User: What chemical problem does this site on the Vibrio peptidase C39 domain-containing protein pose for a nanobody?

Expert: It mixes greasy side chains, polar groups and exposed loop backbone, so a binder must cover the first without stranding hydrogen-bonding partners. All structures and binding effects here are computed predictions, with no experiments behind them.

User: Here is the target: MVRIGAQGMNLKQVMELASRIRLIARAVQCEIEELDQLTLPCIIHWDLNHFVVLTKVCNGKVDINDPAQGKRQLSTIEFARCFTGIALELPPQ

And the starting nanobody: EVQLVESGGGLVQPGGSLRLSCTTSTSSFLTVRTGWYRQAPGKQRELVASIAGSGRTDYADSMKGRFTISRDNARNTVFLEMNNLTTEDTAVYYCNALLLGRDLGTYDYWGQGTQVTVSS

Computed backbone of the complex, before any changes:
Amino acid sequence: MVRIGAQGMNLKQVMELASRIRLIARAVQCEIEELDQLTLPCIIHWDLNHFVVLTKVCNGKVDINDPAQGKRQLSTIEFARCFTGIALELPPQ
Amino acid sequence: EVQLVESGGGLVQPGGSLRLSCTTSTSSFLTVRTGWYRQAPGKQRELVASIAGSGRTDYADSMKGRFTISRDNARNTVFLEMNNLTTEDTAVYYCNALLLGRDLGTYDYWGQGTQVTVSS
């Protein structure tokens, strides 16, 4: 299905995406206890050098879409190991 | 544009307590992690405790049970509560902040350090 290039982004693609997110997204600092207050879907800062999409927060479980690994469901404890506390909320469409 | 202001150091007797404060001011950055490090004379700088933007805390093994890190988001201030101090806790304590910029890059900032001296 996906080439390594399609799952990973080169440096130019990363810089262009960051520029677009900076223009349109609202960056917020979010504690684990505040996840249910985020406007979803949103982009979250992950493991210091990566970004994933947070799609659902419910009953102590968190659904993410990781461009490298696909869709995953995590417990809040597993999520907390990687989530840095920064979320990028996108404007409604 | 980033300022870290440390306070709360000083001289205390063994068995005493101190509370260190680190206030971060910035208009352009978000906080990924704030931590306290210490450096005693003749030793390497070592992590004491850190608190992430998410609220997760981490402690060096030797500090567990005596030191507590916490955060006051309204004042952009991180605290280190140090209890039951011994002479081995004598060191310069440094605040470190890891910040996320608008370019989505991360940047480290360090305070100037505050002296903690435990002596009878």

Numbering is sequential along each chain. Each round alters the parent sequence, the best nanobody so far, and the contacts I mention are target residues.

Ser54 in CDR2 makes backbone hydrogen bonds with Ile32 and Thr84 and rests against Ile32 and Phe83. What verdict would you give p.Ser54His?

Expert: Unfavourable; predicted binding goes down, so the parent stays. No reliable pose emerges, perhaps because the ring crowds those closely paired backbones.

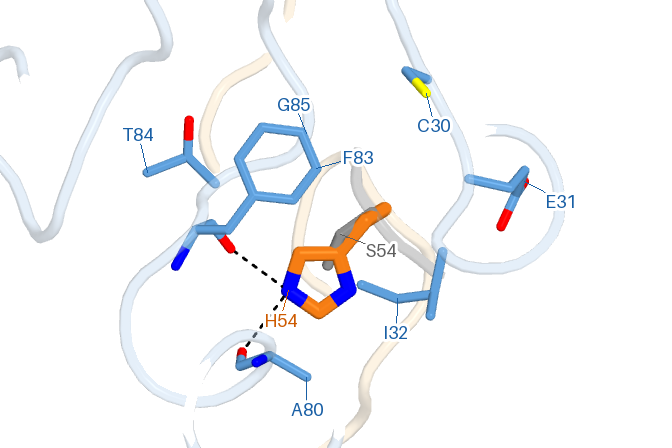
p.Ser54His near target Ile32, Phe83 and Thr84, with the old side chain gray, the new orange and the target blue. These views use one predicted model apiece and draw its polar contacts as dashes; the text counts only contacts that most of the models share.

User: In CDR3, Leu104 contacts Phe51 and Leu88, while Thr106 grazes His45 and Leu48. Is p.Leu104Val with p.Thr106Phe neutral?

Expert: No, it's predicted to be very detrimental, with no dependable pose. Valine may lack reach, or phenylalanine may lack room.

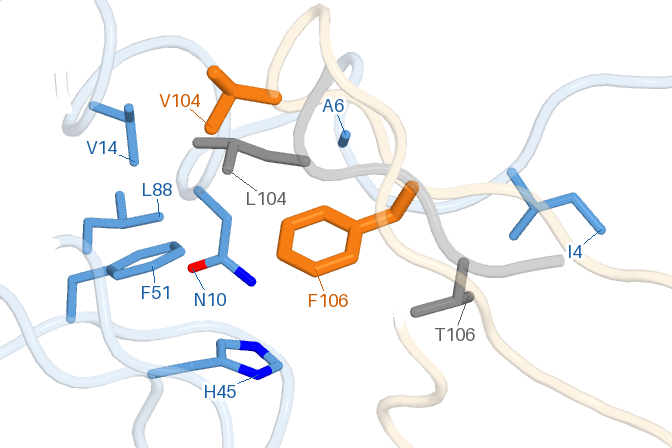
p.Leu104Val and p.Thr106Phe near target His45, Phe51 and Leu88.

User: Arg102 in CDR3 only brushes Arg22. Does p.Arg102Thr hurt?

Expert: No, predicted binding is essentially unchanged, and the parent stands. Threonine makes no lasting contact, suggesting this position contributes little.

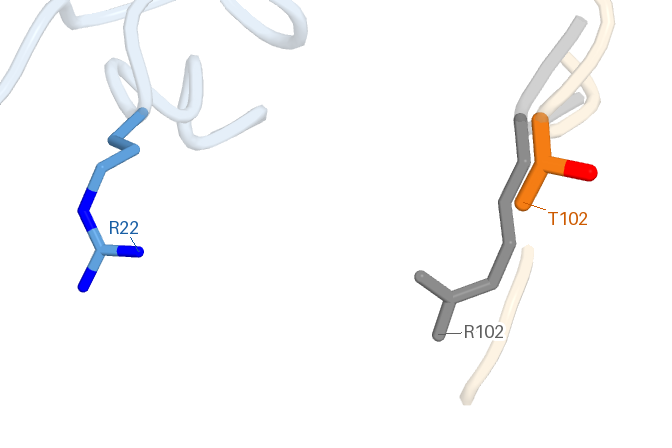
p.Arg102Thr near target Arg22.

User: In CDR1, Thr31 skims Gln29 and Ile86, and Val32 meets His45 and Thr84. CDR3's Leu100 touches Ile86. Would p.Thr31Ile, p.Val32Pro, p.Ser54Asp and p.Leu100Ala together help or hurt?

Expert: Hurt, severely, in the prediction. The pose is uncertain and no single change can be blamed, though burying aspartate's charge could be costly.

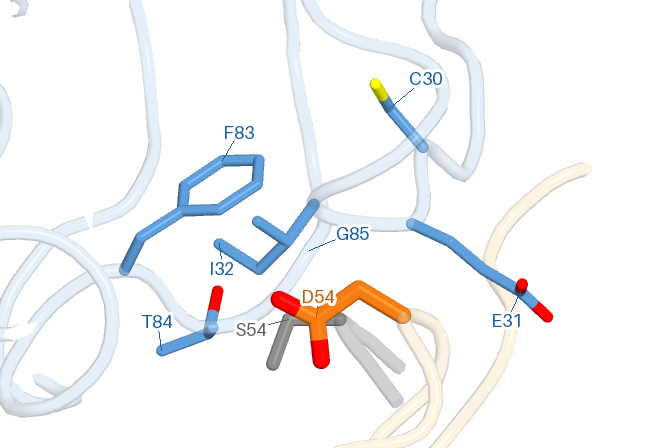
p.Ser54Asp, overlaid on the parent's pose, near target Glu31, Ile32 and Thr84.

User: Leu98 in CDR3 just reaches Leu48. Would p.Leu98Thr with p.Val32Arg, p.Ser54Pro and p.Arg102Lys disrupt binding?

Expert: Yes, predicted binding is badly disrupted, leaving no trustworthy pose. Proline lacks a backbone NH and arginine adds bulk and charge, so either might contribute.

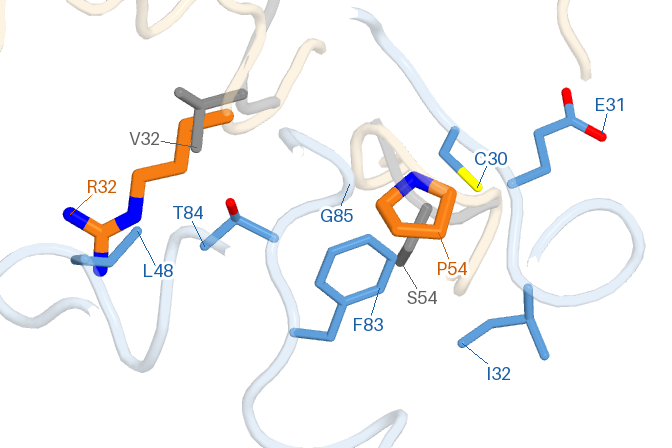
p.Ser54Pro and p.Val32Arg, overlaid on the parent's pose, near target Ile32, Leu48 and Thr84.

User: Gly53 in CDR2 forms a backbone hydrogen bond with Thr84. Your verdict on p.Gly53Ala?

Expert: Favourable; predicted binding goes up, making this the parent sequence. Alanine keeps that bond, adds one from its backbone to Gln29, and nestles against Gln29, Gly85 and Ile86. Its methyl probably fills a small gap. The binder's Asn73 also bonds to Gln29, and its Leu98 settles against target Leu48.

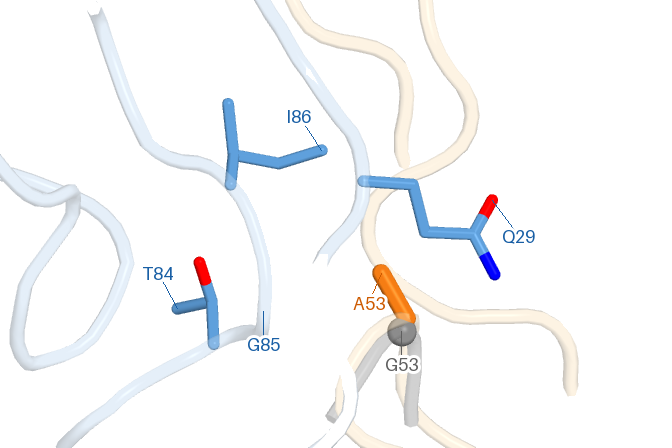
p.Gly53Ala near target Gln29, Thr84, Gly85 and Ile86.

User: Ser54 still bonds to Ile32 and Thr84, while CDR3's Asp103 grazes Arg22. Is p.Ser54Pro with p.Asp103Asn neutral?

Expert: No, it's computed to be strongly detrimental, without a credible pose. Proline distorting the backbone pairing is the likelier cause, though it isn't isolated.

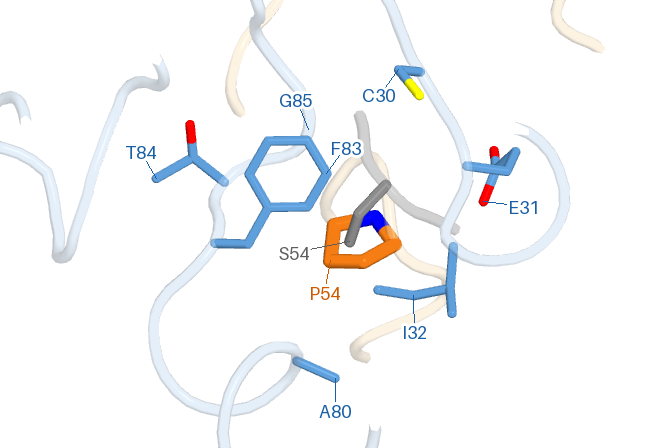
p.Ser54Pro near target Ile32, Phe83 and Thr84.

User: Arg56 in CDR2 now lightly touches Ala80 and Arg81. Does p.Arg56Met hurt?

Expert: No, predicted binding hardly moves, so the parent stays. Methionine lies against target Ala80, and arginine's charge seems dispensable. Small contact gains elsewhere bring no clear benefit.

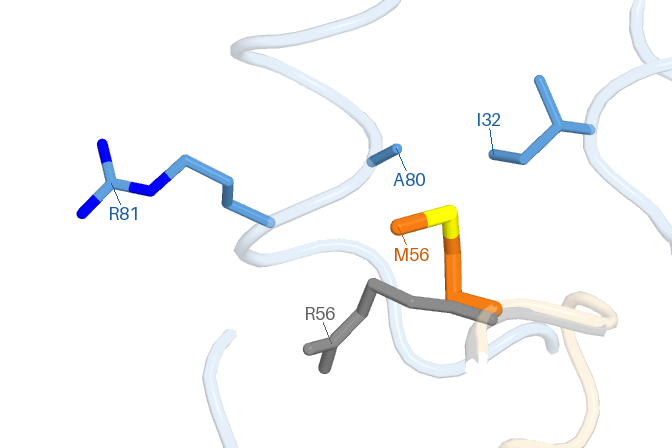
p.Arg56Met near target Ile32, Ala80 and Arg81.

User: Leu98 rests on Leu48. Would p.Leu98Lys help or hurt?

Expert: Help, by prediction, and it joins the parent sequence. Lysine keeps the contact, plausibly through its hydrocarbon stem, with the charge facing water. The benefit may be indirect: the binder's Thr106 now bonds to target Leu48's backbone, while its Leu100 and Arg56 meet target His45 and Arg81, respectively.

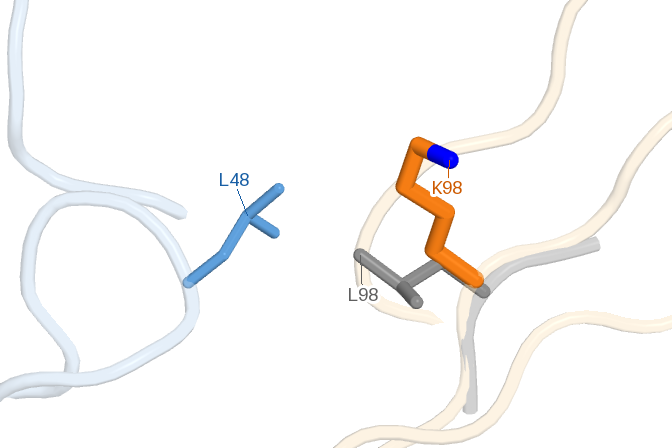
p.Leu98Lys near target Leu48.

User: Ser54 currently touches Phe83 and bonds to Thr84. Would p.Ser54Val disrupt binding?

Expert: Yes, heavily, the prediction says, and no clear pose remains. Branching so near the backbone probably doesn't fit.

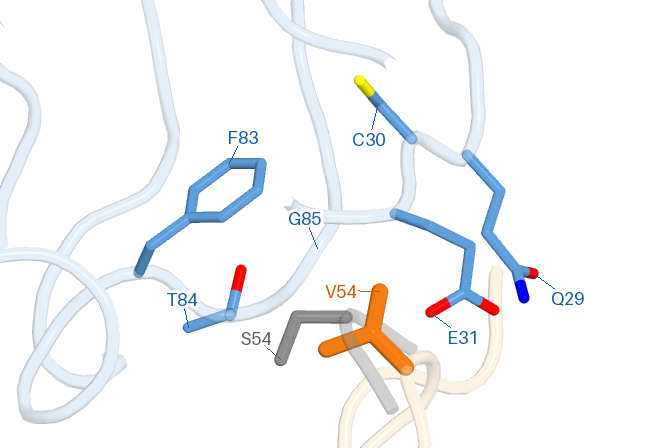
p.Ser54Val near target Phe83, Thr84 and Gly85.

User: Leu30 in CDR1 contacts Ile86, Arg56 bonds to the backbones of Ala80 and Arg81, and Asp103 has no stable partner. Your verdict on p.Leu30Phe, p.Ser54Asn, p.Arg56Tyr and p.Asp103Glu?

Expert: Unfavourable; predicted binding falls. Phenylalanine adds target Ala27, asparagine bonds to the Ala80 and Phe83 backbones, and glutamate stays unpaired. Tyrosine swaps arginine's bonds for packing, and the binder's Leu104 loses target Arg22. Those losses may outweigh the gains.

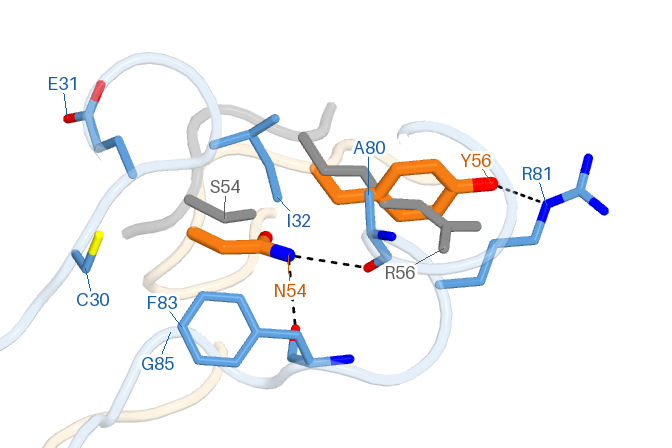
p.Ser54Asn and p.Arg56Tyr near target Ala80, Arg81 and Phe83.

User: Is p.Ser54Ile, at that same Phe83 and Thr84 contact, neutral?

Expert: No, it's predicted to be highly detrimental. The pose is unresolved, as with valine, consistent with too little room for a branched side chain.

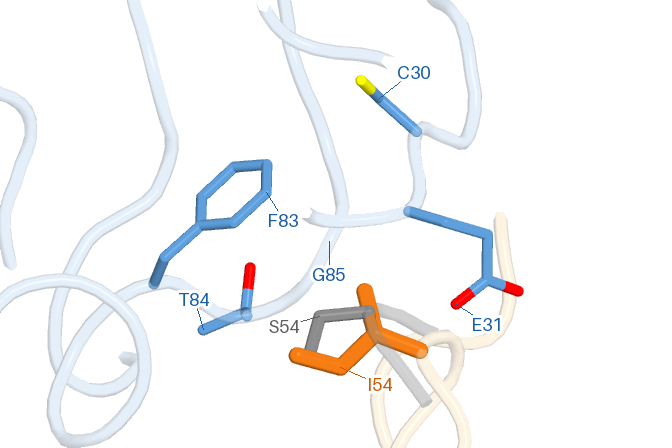
p.Ser54Ile near target Phe83, Thr84 and Gly85.

User: Ala52 in CDR2 hardly reaches Thr84, and Arg56 holds Ala80 and Arg81. Does p.Ala52Leu with p.Arg56Val hurt?

Expert: No, it's predicted to help, and both enter the parent sequence. Leucine presses against target Thr84, while valine merely brushes Ile32 and Ala80. The added packing may outweigh losing arginine's bonds and the binder's Leu100 contact with target His45, but neither change is tested alone.

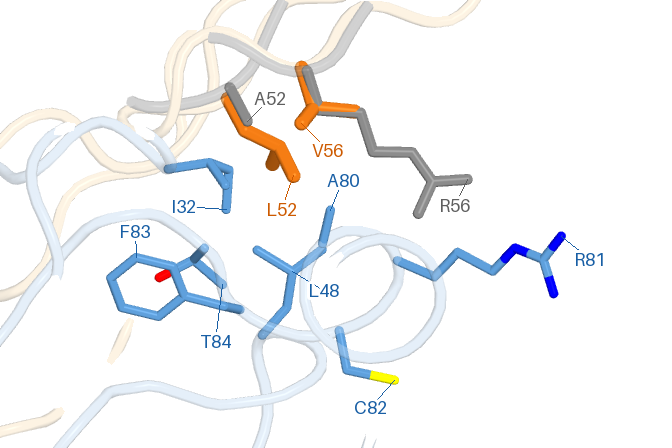
p.Ala52Leu and p.Arg56Val near target Ile32, Ala80 and Thr84.

User: Leu52 now sits on Thr84, and Thr106 skims His45 and Leu48. Would p.Leu52Phe with p.Thr106Tyr help or hurt?

Expert: Hurt greatly, as modelled. Both rings reach target Leu48, with phenylalanine also on Thr84 and tyrosine on His45. Those contacts don't explain the drop, though crowding is possible.

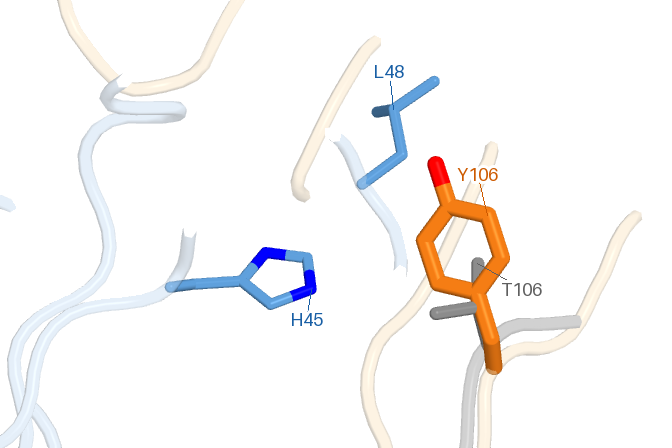
p.Thr106Tyr near target His45 and Leu48.

User: Would p.Ser54Asn alone, beside Phe83 and Thr84, disrupt binding?

Expert: Yes, predicted binding weakens. Asparagine adds hydrogen bonds to the target's Ile32, Ala80 and Phe83 backbones, but the binder's Leu52 loses target Thr84. Accommodating it may shift the loop.

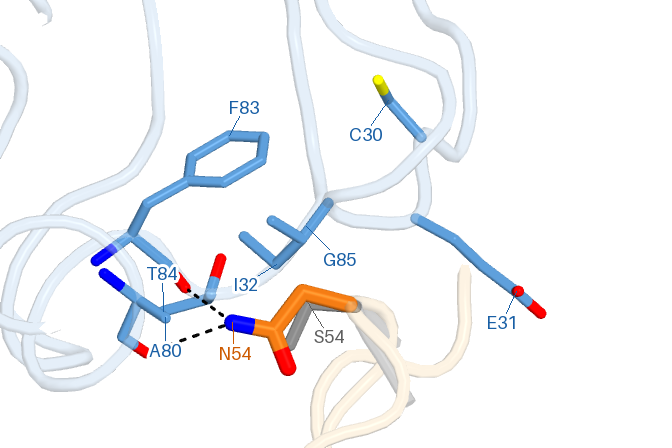
p.Ser54Asn near target Ile32, Ala80, Phe83 and Thr84.

User: Leu100 contacts Phe51 and Ile86, and Leu104 contacts Arg22 and Phe51. Your verdict on p.Leu100Asp with p.Leu104Met?

Expert: Very unfavourable; predicted binding drops sharply. Aspartate instead bonds to target Leu11's backbone, and methionine finds no steady partner. A charge probably suits the greasy Phe51 patch poorly.

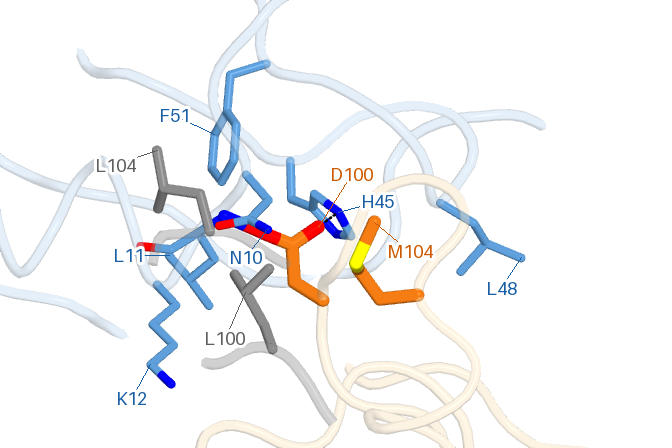
p.Leu100Asp and p.Leu104Met, with the parent overlaid on the new pose, near target Leu11 and Phe51.

User: Leu30 touches Ile86, and Val56 grazes Ile32 and Ala80. Are p.Leu30Thr, p.Ser54Met, p.Val56Thr and p.Leu104Met neutral together?

Expert: No, they're predicted to be deeply detrimental, with no convincing pose. Bulk at binder position 54 is one suspect.

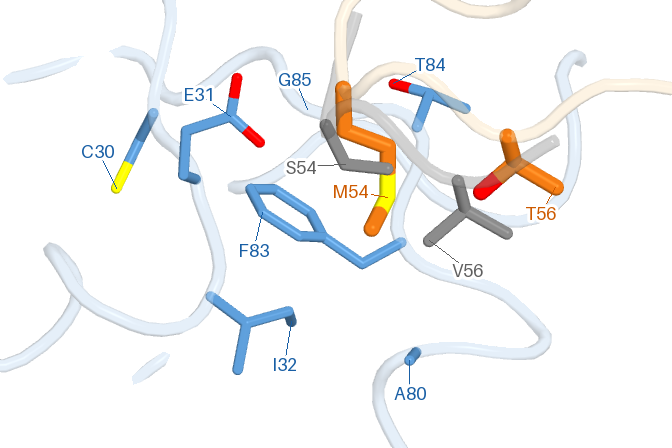
p.Ser54Met and p.Val56Thr near target Ile32, Ala80 and Phe83.

User: Ser54 still lies against Phe83, and Leu104 against Arg22 and Phe51. Does p.Ser54Gly with p.Leu104Phe hurt?

Expert: Yes, it hurts predicted binding. Glycine keeps the bond to target Thr84 but loses Phe83, while phenylalanine adds Ile21 and Leu88. A looser CDR2 could be responsible, but so could the ring.

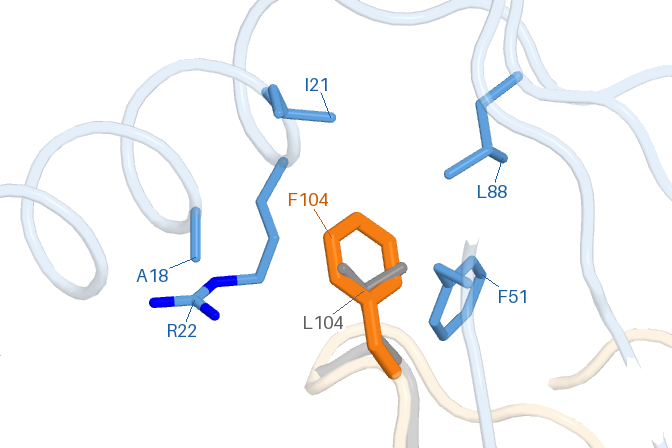
p.Leu104Phe near target Ile21, Arg22, Phe51 and Leu88.

User: Leu30 contacts Ile86, which Thr31 grazes. CDR1's Arg33 rests on Leu48, and CDR2's Asp58 has no regular partner. Would p.Leu30Ile, p.Thr31Ile, p.Arg33Leu and p.Asp58Asn help or hurt?

Expert: Help, according to the prediction, and all four carry forward. Contacts are essentially unchanged and don't explain the gain, although leucine may suit the greasy target Leu48 better than arginine does.

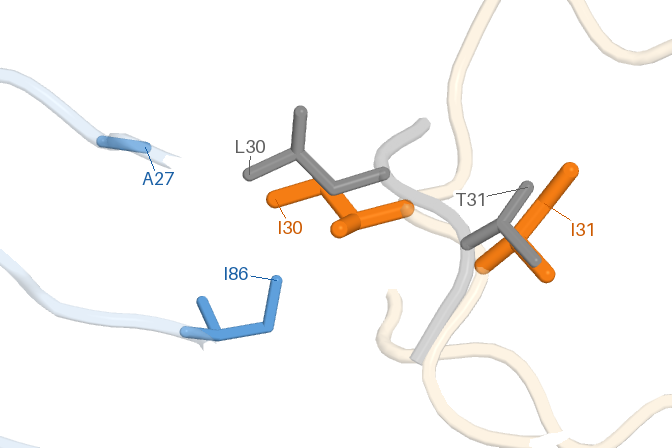
p.Leu30Ile and p.Thr31Ile near target Ala27 and Ile86.

User: Which design is best overall?

Expert: That one, predicted to bind far better than the start, with moderate confidence in its interface: EVQLVESGGGLVQPGGSLRLSCTTSTSSFIIVLTGWYRQAPGKQRELVASILASGVTNYADSMKGRFTISRDNARNTVFLEMNNLTTEDTAVYYCNAKLLGRDLGTYDYWGQGTQVTVSS

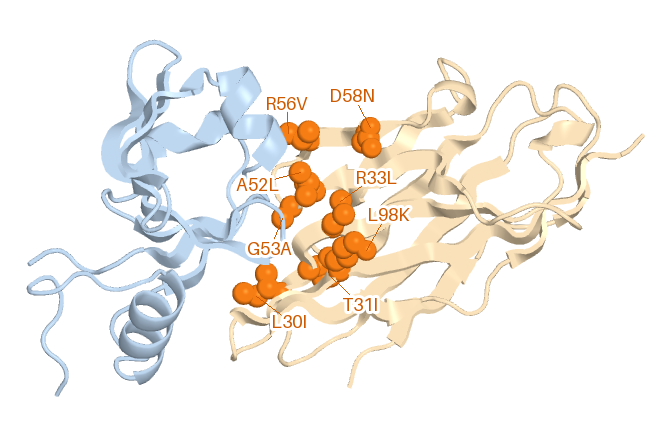
The final complex, target pale blue and binder pale orange, with side chains that differ from the start as orange spheres.

User: What does this target want from a binder?

Expert: The predictions favour a snug CDR2 paired with the backbone of target Thr84: alanine at binder position 53, serine at 54, and probably leucine at 52.

Around it, they favour aliphatic packing: binder Ile30 on target Ile86, Val32 on His45 and Thr84, Leu33 on Leu48, and Leu100 and Leu104 on Phe51. Lysine is preferred to leucine at binder position 98. The binder's Thr106 bonds to target Leu48's backbone, and its framework Arg71 forms a salt bridge with target Glu31, though that bridge is never tested. Binder positions 56 and 102 look more forgiving.

Above all, the predictions argue against replacing the binder's Ser54, especially with branched residues. Evidence from combined changes also discourages charge at binder position 100 and aromatic rings at 52 or 106. Extra contacts alone don't guarantee better predicted binding.